Side-chain edits in a minibinder against a GST C-terminal domain-containing protein

The starting design is an 86-residue, three-helix minibinder that lies against a largely helical surface of a GST C-terminal domain-containing protein from Brassicaceae. All structures and effects on binding described here are computed estimates, not measurements.

Target sequence: MQWFPALRAAAITKSEDAKAKGMEEVEEGLLRLEEAFVALSKGKPFFGGEDIGLMDICFGSFLVLLKAREKLKGEKLLDESKTPSLCKWADEYLSDDTVKNVVPNVDKIAEFIGELEVKGQS

Starting design: KKKKKDDDDDDDDDEEFESLEDFLRYKLRQFKKLVKKSKSTAARRAAERLSERVSSGVSNFAQSGGSDSALESNFELLIELAKVLR

Modelled complex:
């Protein structure tokens, strides 16, 4: 009997359970970042207030990867019902003229990540 | 097309990047310039740690499949930076 198929099936089952629990922790992290946005932005469009600051660039660097995962896996990570301020921030950040010149195509990044994920699972 | 500054660039393209790593390296250079303008030494140190995670993180993020653990870890660093900036 080939143990790899059976071992792979068991790992997939554990991964689904861990995924559900980890997703709750991801959502909690995003809720904390929502609170941080409200505290730092003070009613302005960005973490840096009226202008893109350090926090915006840091989070913005992960924003594209986060959106690529949403597209790749059909998930909602930035959910307007849970983190409305971060959703608005993401739109403002990605629409900024300076940012638009340096943000890569989300579709292409999702495709690239999907290719690496497949190779990593083989 | 070409970057004007060549002493802190590995990628000479302005807006067309052929890999996520090249894009993130470019963003990290912009990020480091903003960090140098920061008034807080603690914010600069937190940002340097975050910068290292981003620099190595494209490959790690992709290999983990954008795992929940990787996202959570990066969110924790962002939260720590936010505390310092507050």
């Amino acid at each position: 009997m080939q143990w790899f198929p059976a071992l792979r099936a068991a790992a997939i089952t554990k991964s689904e359970d861990a995924k559900a629990k980890g997703m709750e922790e991801v959502e909690e992290g995003l809720l904390r970042l929502e609170e941080a946005f409200v505290a730092l932005s003070k009613g302005k469009p960005f973490f840096g207030g009226e202008d893109i600051g350090l926090m915006d660039i840091c989070f913005g660097s992960f924003l594209v990867l986060l959106k690529a995962r949403e597209k790749l896996k059909g998930e909602k990570l930035l959910d307007e019902s849970k983190t409305p301020s971060l959703c608005k921030w993401a739109d403002e950040y990605l629409s900024d003229d300076t940012v638009k010149n340096v943000v890569p195509n989300v579709d292409k990044i999702a495709e690239f990540i999907g290719e690496l994920e497949v190779k990593g699972q083989s | 097309k070409k970057k004007k500054k060549d002493d802190d660039d590995d990628d000479d393209d302005d807006e067309e990047f052929e890999s996520l790593e090249d894009f993130l390296r470019y963003k990290l250079r912009q990020f480091k310039k903003l960090v140098k303008k920061s008034k807080s030494t603690a914010a600069r140190r937190a940002a340097e740690r975050l910068s290292e995670r981003v620099s190595s993180g494209v490959s790690n993020f992709a290999q983990s499949g954008g795992s929940d653990s990787a996202l959570e870890s990066n969110f924790e660093l962002l939260i720590e930076l936010a505390k310092v900036l507050r």

Binder helix 3 lays Leu71, Phe75, Leu78 and Leu81 along a hydrophobic strip that includes target Val26, Leu33, Met55 and Cys58. Helix 2 meets target Cys58, Phe62 and Leu65, and helix 1 reaches target Leu54, Val102 and Val103. Target Arg69 forms a salt bridge with binder Asp68 and a hydrogen bond with the backbone of binder Gly66. Edits always refer to the binder.

The first mutant is Asp13Asn/Phe31Ala/Val58Asn. Phe31 rests on target Leu54, while Asp13 and Val58 have no steady partner. The predicted effect on binding is favorable, and all three edits are kept. Ala31 sits against target Gly53 and Leu54, and Asn58 hydrogen-bonds to target Ser61 while touching Phe62 and Leu65. Pairing that hydroxyl with an amide plausibly helps, although no edit is tested separately.

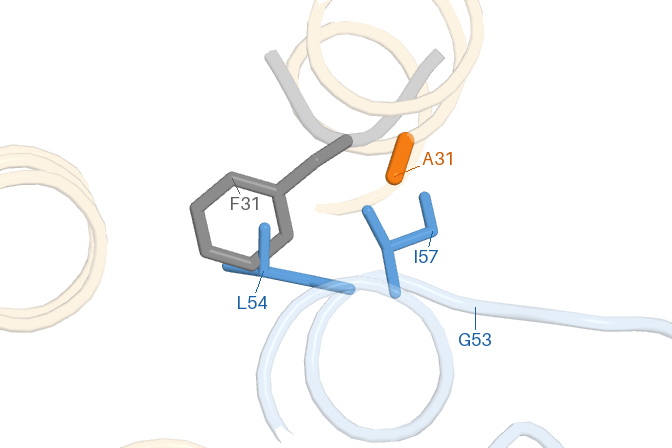
Phe31Ala near target Gly53, Leu54 and Ile57, with the old binder overlaid on the new pose, the old side chain gray, the new one orange and target residues blue. Only one of the repeated predictions is pictured each time, with dashes for its possible hydrogen bonds; some don't hold up in repeat predictions, and the text doesn't count them.

Asn74Ile/Ala82Val/Leu85Gln alters residues that touch target Phe62, Met55, and the Leu54 and Met55 pair, respectively. Its modelled affinity probably sinks far below that of the best design so far. No reliable bound arrangement emerges. Crowding at position 82 or a polar glutamine on a hydrophobic patch could be responsible.

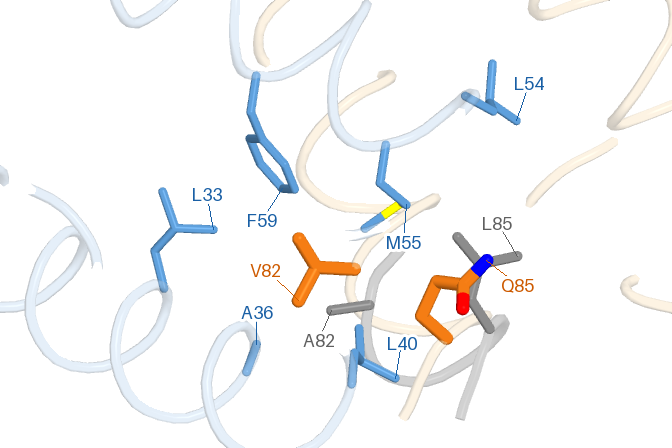
Ala82Val and Leu85Gln with target Ala36, Leu40, Leu54 and Met55.

Val54Leu lengthens a side chain that rests on target Cys58. Seemingly, its predicted affinity is higher than that of the best design so far, and the edit is carried forward. The leucine keeps the same partner, while binder Leu78 regains target Leu33 and binder Leu28 leaves target Leu54. Leucine may fill the space better, and it generally suits a helix better than valine.

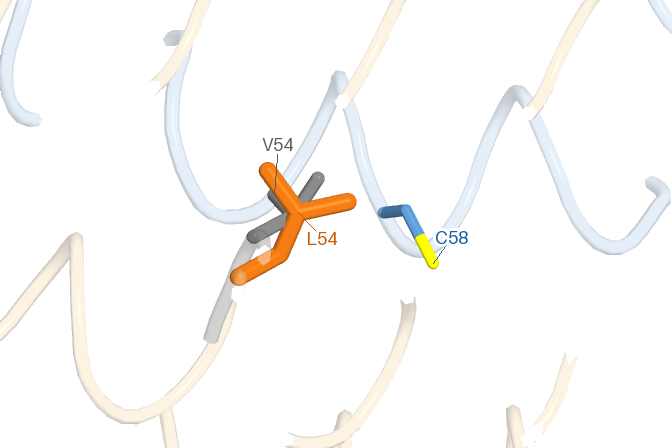
Val54Leu beside target Cys58.

In Ser51Val/Glu76Val/Ala82Ile, the original serine grazes target Leu54 and Cys58, the glutamate has no lasting contact, and the alanine meets target Met55. There is reason to expect that these edits make binding much weaker. The binder cannot be placed with confidence. A branched residue at position 82 is again a suspect, though not the only one.

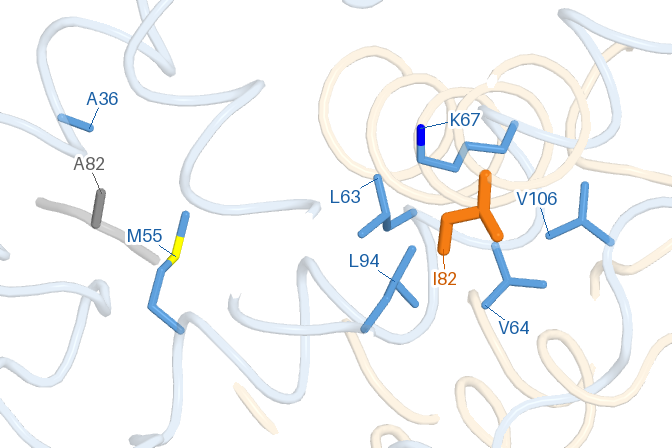
Ala82Ile overlaid on the earlier pose, with target Ala36 and Met55 among the residues drawn.

Leu71Met replaces a leucine nestled against target Val26, Phe62 and Leu66. The model suggests that this leaves affinity far lower than before. The mutant has no dependable pose, so contacts cannot explain why such a conservative edit costs so much.

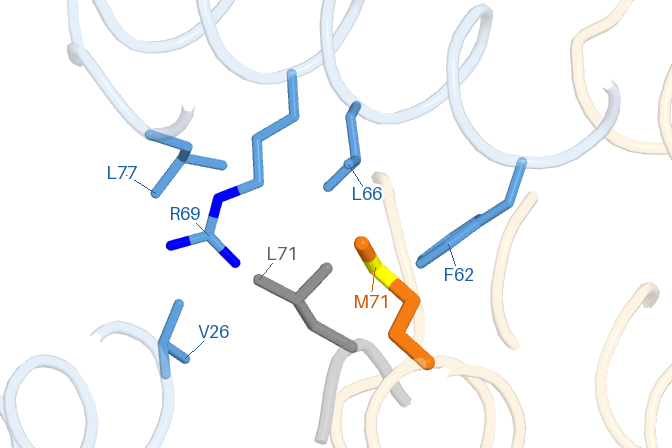
Leu71Met overlaid on the earlier pose, with target Val26, Phe62, Leu66, Arg69 and Leu77.

Ala31Val/Asn58Asp/Asp68Asn changes the alanine on target Leu54, the asparagine on target Phe62 and Leu65, and the aspartate paired with target Arg69. The result is predicted to be a much looser binder than the best design so far. Its placement is uncertain, but removing a salt bridge and putting a charge beside hydrophobic residues are both plausible costs.

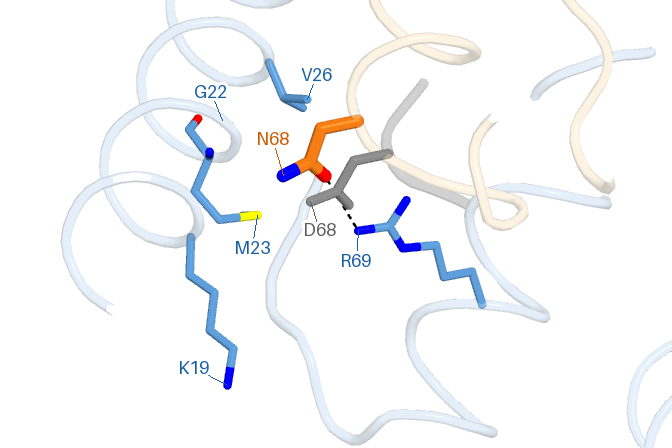
Asp68Asn with target Gly22, Met23, Val26 and Arg69.

Gly66Glu/Asp68Phe/Glu72Trp/Ala82Ile replaces both polar partners of target Arg69, along with Glu72 on target Val26 and Ala82 on target Met55. The computed effect on binding is strongly detrimental. No convincing complex forms, perhaps because the arginine loses its anchors or the larger side chains do not fit.

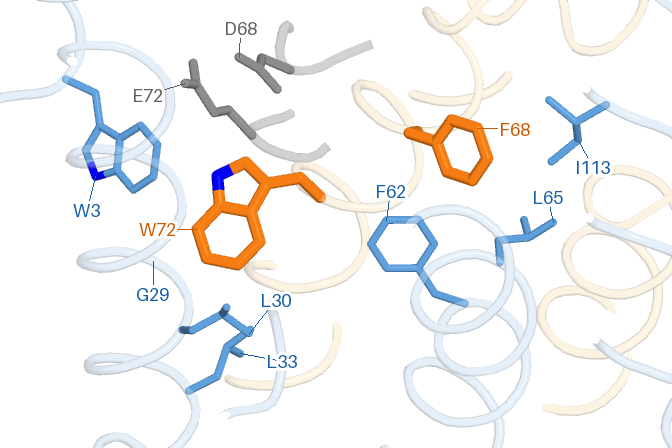
Asp68Phe and Glu72Trp overlaid on the earlier pose, with target Gly29, Leu30, Leu33, Phe62 and Leu65.

Tyr26Trp enlarges a helix 1 residue that has no steady hold on the target. Its predicted affinity probably falls below that of the best design so far. The tryptophan reaches target Ile57 and Val102, so the contacts do not account for the decline.

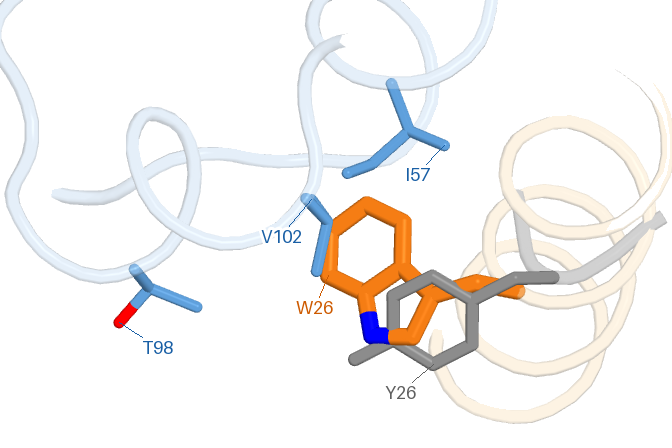
Tyr26Trp with target Ile57, Thr98 and Val102.

Phe23Tyr/Tyr26Trp/Lys27Thr/Leu71Met combines two earlier edits with changes to Phe23, on target Val102, and Lys27, on target Ile57. Tyr26 again starts without a partner, and Leu71 against target Val26, Phe62 and Leu66. The modelled affinity appears higher than that of the best design so far, and all four edits are kept.

The Tyr23 hydroxyl allows hydrogen bonds to target Tyr93 and the Gly60 backbone, and the residue lies among target Ser61, Val64, Val102, Val103 and Pro104. Trp26 covers target Ile57, Thr98, Val99 and Val102, Thr27 meets target Ser61, and Met71 adds target Arg69 and Leu77 to the leucine's partners. Since Trp26 and Met71 were each unfavorable alone, their effect seems to depend on context. Anchoring by Tyr23 may supply that context, but its contribution is not isolated.

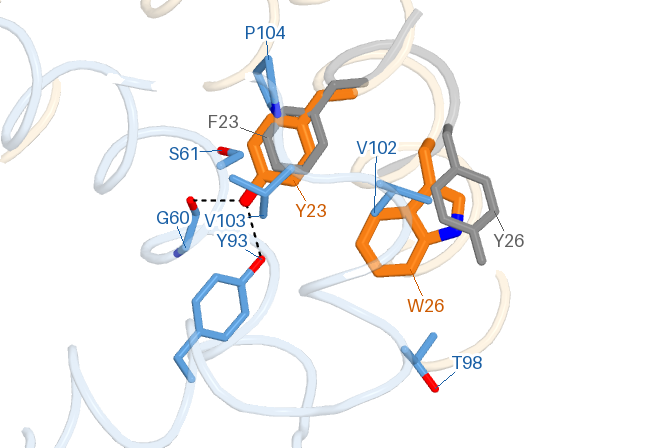
Phe23Tyr and Tyr26Trp with target Gly60, Ser61, Tyr93, Thr98 and Val102.

Glu16Leu/Asn58Leu/Ile79Gln/Arg86Tyr alters the binder's contacts with, in turn, target Lys108; Ser61, Phe62 and Leu65; Arg32 and Leu33; and Leu40. Binding is expected to become much weaker. Leu16 adds target Ile109 and Phe112, and Gln79 hydrogen-bonds to the target Gly29 backbone, but Leu58 and Tyr86 find no stable partners. The losses, including the bond to target Ser61, apparently outweigh the gains.

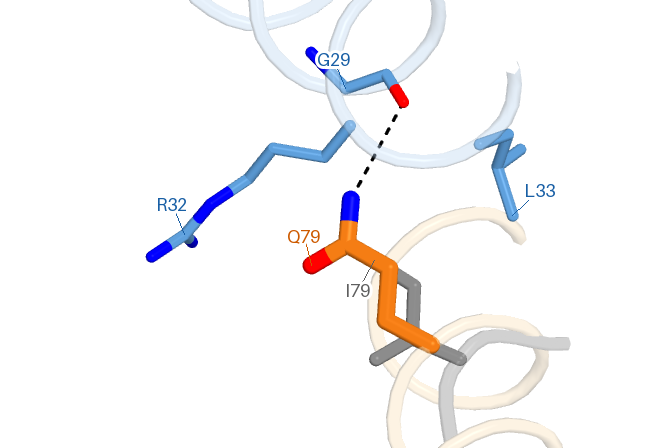
Ile79Gln with target Gly29, Arg32 and Leu33.

Tyr23Ile/Leu34Tyr/Leu85Ile replaces the tyrosine bonded to target Gly60 and Tyr93, a leucine on target Gly53, Leu54 and Ile57, and another on target Leu54 and Met55. The model suggests that affinity ends up far lower than before. No pose is trustworthy. Isoleucine cannot make the tyrosine's hydrogen bonds, and Tyr34 may be too bulky.

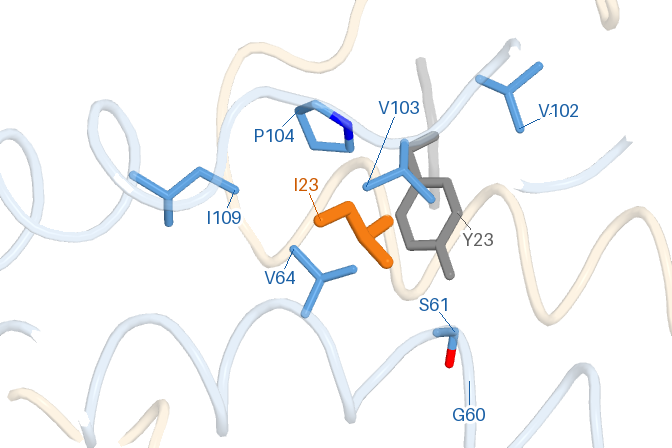
Tyr23Ile overlaid on the earlier pose, with target Gly60, Ser61, Val64 and Val102 to Pro104.

Asn13Pro/Tyr23His/Glu72Tyr changes the same tyrosine, an asparagine on target Phe112, and a glutamate close to the like-charged target Glu25. This mutant is predicted to bind far more loosely than the best design so far. Pro13 and Tyr72 keep their neighbors, but His23 lacks the tyrosine's hydrogen bonds, and binder Asn58 loses its bond to target Ser61. Histidine may be too short, and proline may also disturb helix 1.

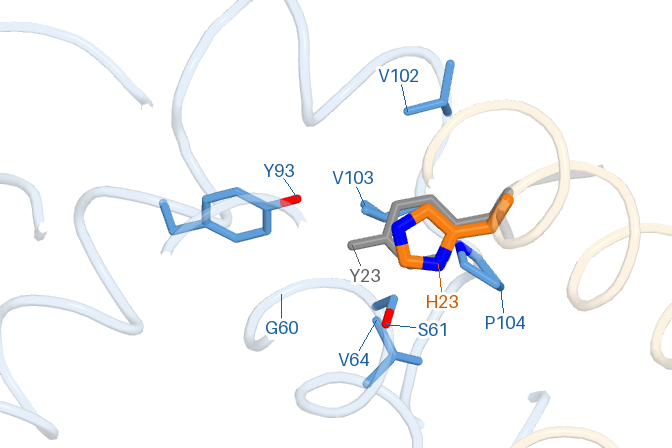
Tyr23His with target Gly60, Ser61, Val64, Tyr93 and Val102.

In Glu16Thr/Asn74Pro/Phe75Leu/Ile79Leu, the original Phe75 spans target Val26, Gly29, Leu30, Leu33, Phe62 and Leu66. Glu16 touches target Lys108, Asn74 target Phe62, and Ile79 target Arg32 and Leu33. The predicted effect on binding is severely detrimental. Leu75 no longer reaches target Gly29, Leu33 or Leu66, whereas the other edited positions retain their partners. An underfilled pocket and a proline within helix 3 are both likely costs.

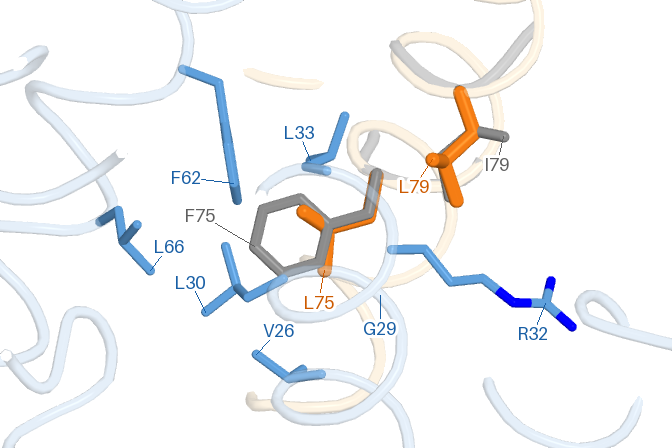
Phe75Leu and Ile79Leu with target Val26, Leu30, Arg32, Leu33 and Phe62.

Asp12Lys/Asn58Gln/Met71Gln/Phe75Met changes an aspartate with no steady contact, the asparagine bonded to target Ser61, and two residues seated on target Val26, Phe62 and Leu66. Its computed affinity probably drops far below that of the best design so far. Lys12 and Gln58 hold nothing steadily, Gln71 only brushes target Val26 and Arg69, and Met75 retains just target Gly29. Lost hydrophobic packing and the missing hydrogen bond presumably both contribute.

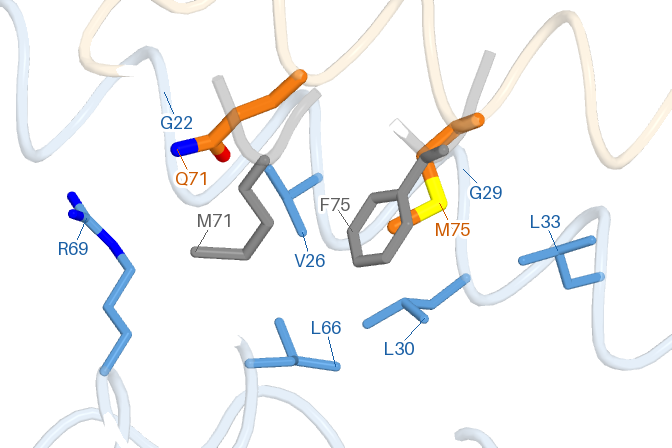
Phe75Met and Met71Gln with target Val26, Gly29, Leu33, Leu66 and Arg69.

Ala82Thr alone alters the alanine on target Met55. Its predicted affinity seems much lower than that of the best design so far. The threonine keeps that contact and adds target Ala36 and Leu40. A branched, partly polar side chain probably fits this tight hydrophobic site poorly, in keeping with the mutants carrying valine or isoleucine here.

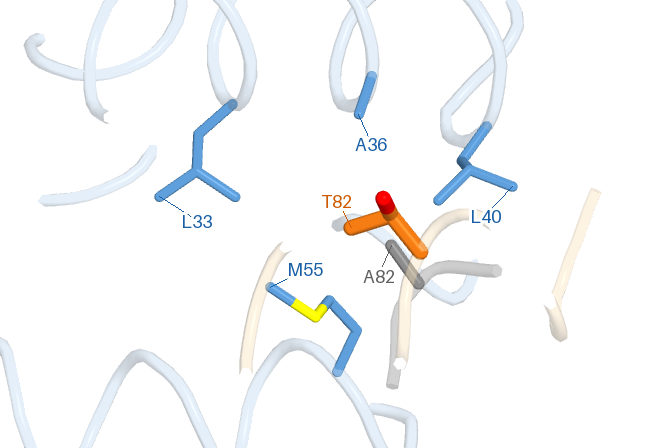
Ala82Thr with target Leu33, Ala36, Leu40 and Met55.

Asn13Met/Leu54Gln/Glu76Asp changes residues that touch target Phe112, rest on target Cys58 and form a salt bridge with target Arg32, respectively. There is reason to expect much weaker binding. The complex is poorly defined. Burying a polar glutamine or shortening the acid that reaches the arginine could explain the result.

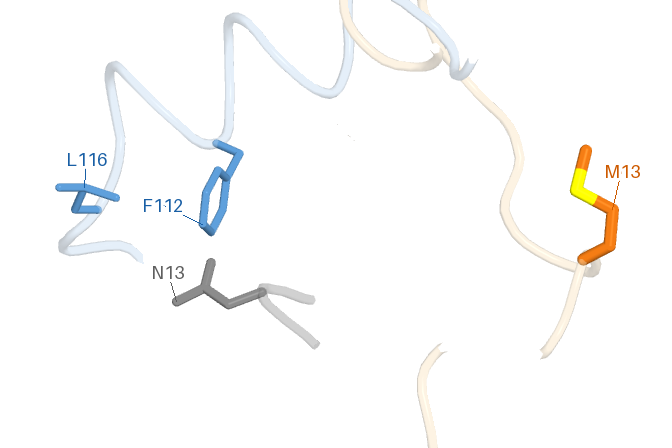
Asn13Met overlaid on the earlier pose, with target Phe112 and Leu116.

The best design overall carries Asp13Asn/Phe23Tyr/Tyr26Trp/Lys27Thr/Phe31Ala/Val54Leu/Val58Asn/Leu71Met. It is predicted to bind far better than the starting design, and its interface is modelled with confidence.

Final design: KKKKKDDDDDDDNDEEFESLEDYLRWTLRQAKKLVKKSKSTAARRAAERLSERLSSGNSNFAQSGGSDSAMESNFELLIELAKVLR

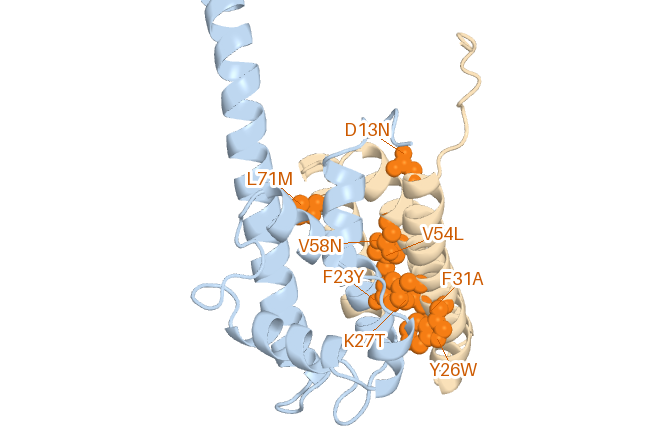
The final complex, with the target pale blue, the binder pale orange and side chains that differ from the start as orange spheres.

The predictions favor a binder that covers this target's hydrophobic strip with Phe75, Leu78, Ile79, Leu81 and Leu85, keeps a small alanine at 82, and places leucine at 54 against target Cys58. Position 71 appears to need a hydrophobic side chain, although methionine there, like tryptophan at 26, is favored only in the combination that includes Tyr23 and Thr27. The preferred polar links join binder Tyr23 to target Gly60 and Tyr93, Asn58 to target Ser61, Gly66 and Asp68 to target Arg69, and Glu76 to target Arg32.

The predictions argue most directly against enlarging binder position 82. Less certainly, because these edits came in groups, they disfavor replacing Tyr23, Asn58, Asp68 or Phe75, putting glutamine at hydrophobic contacts, and introducing proline into the helices.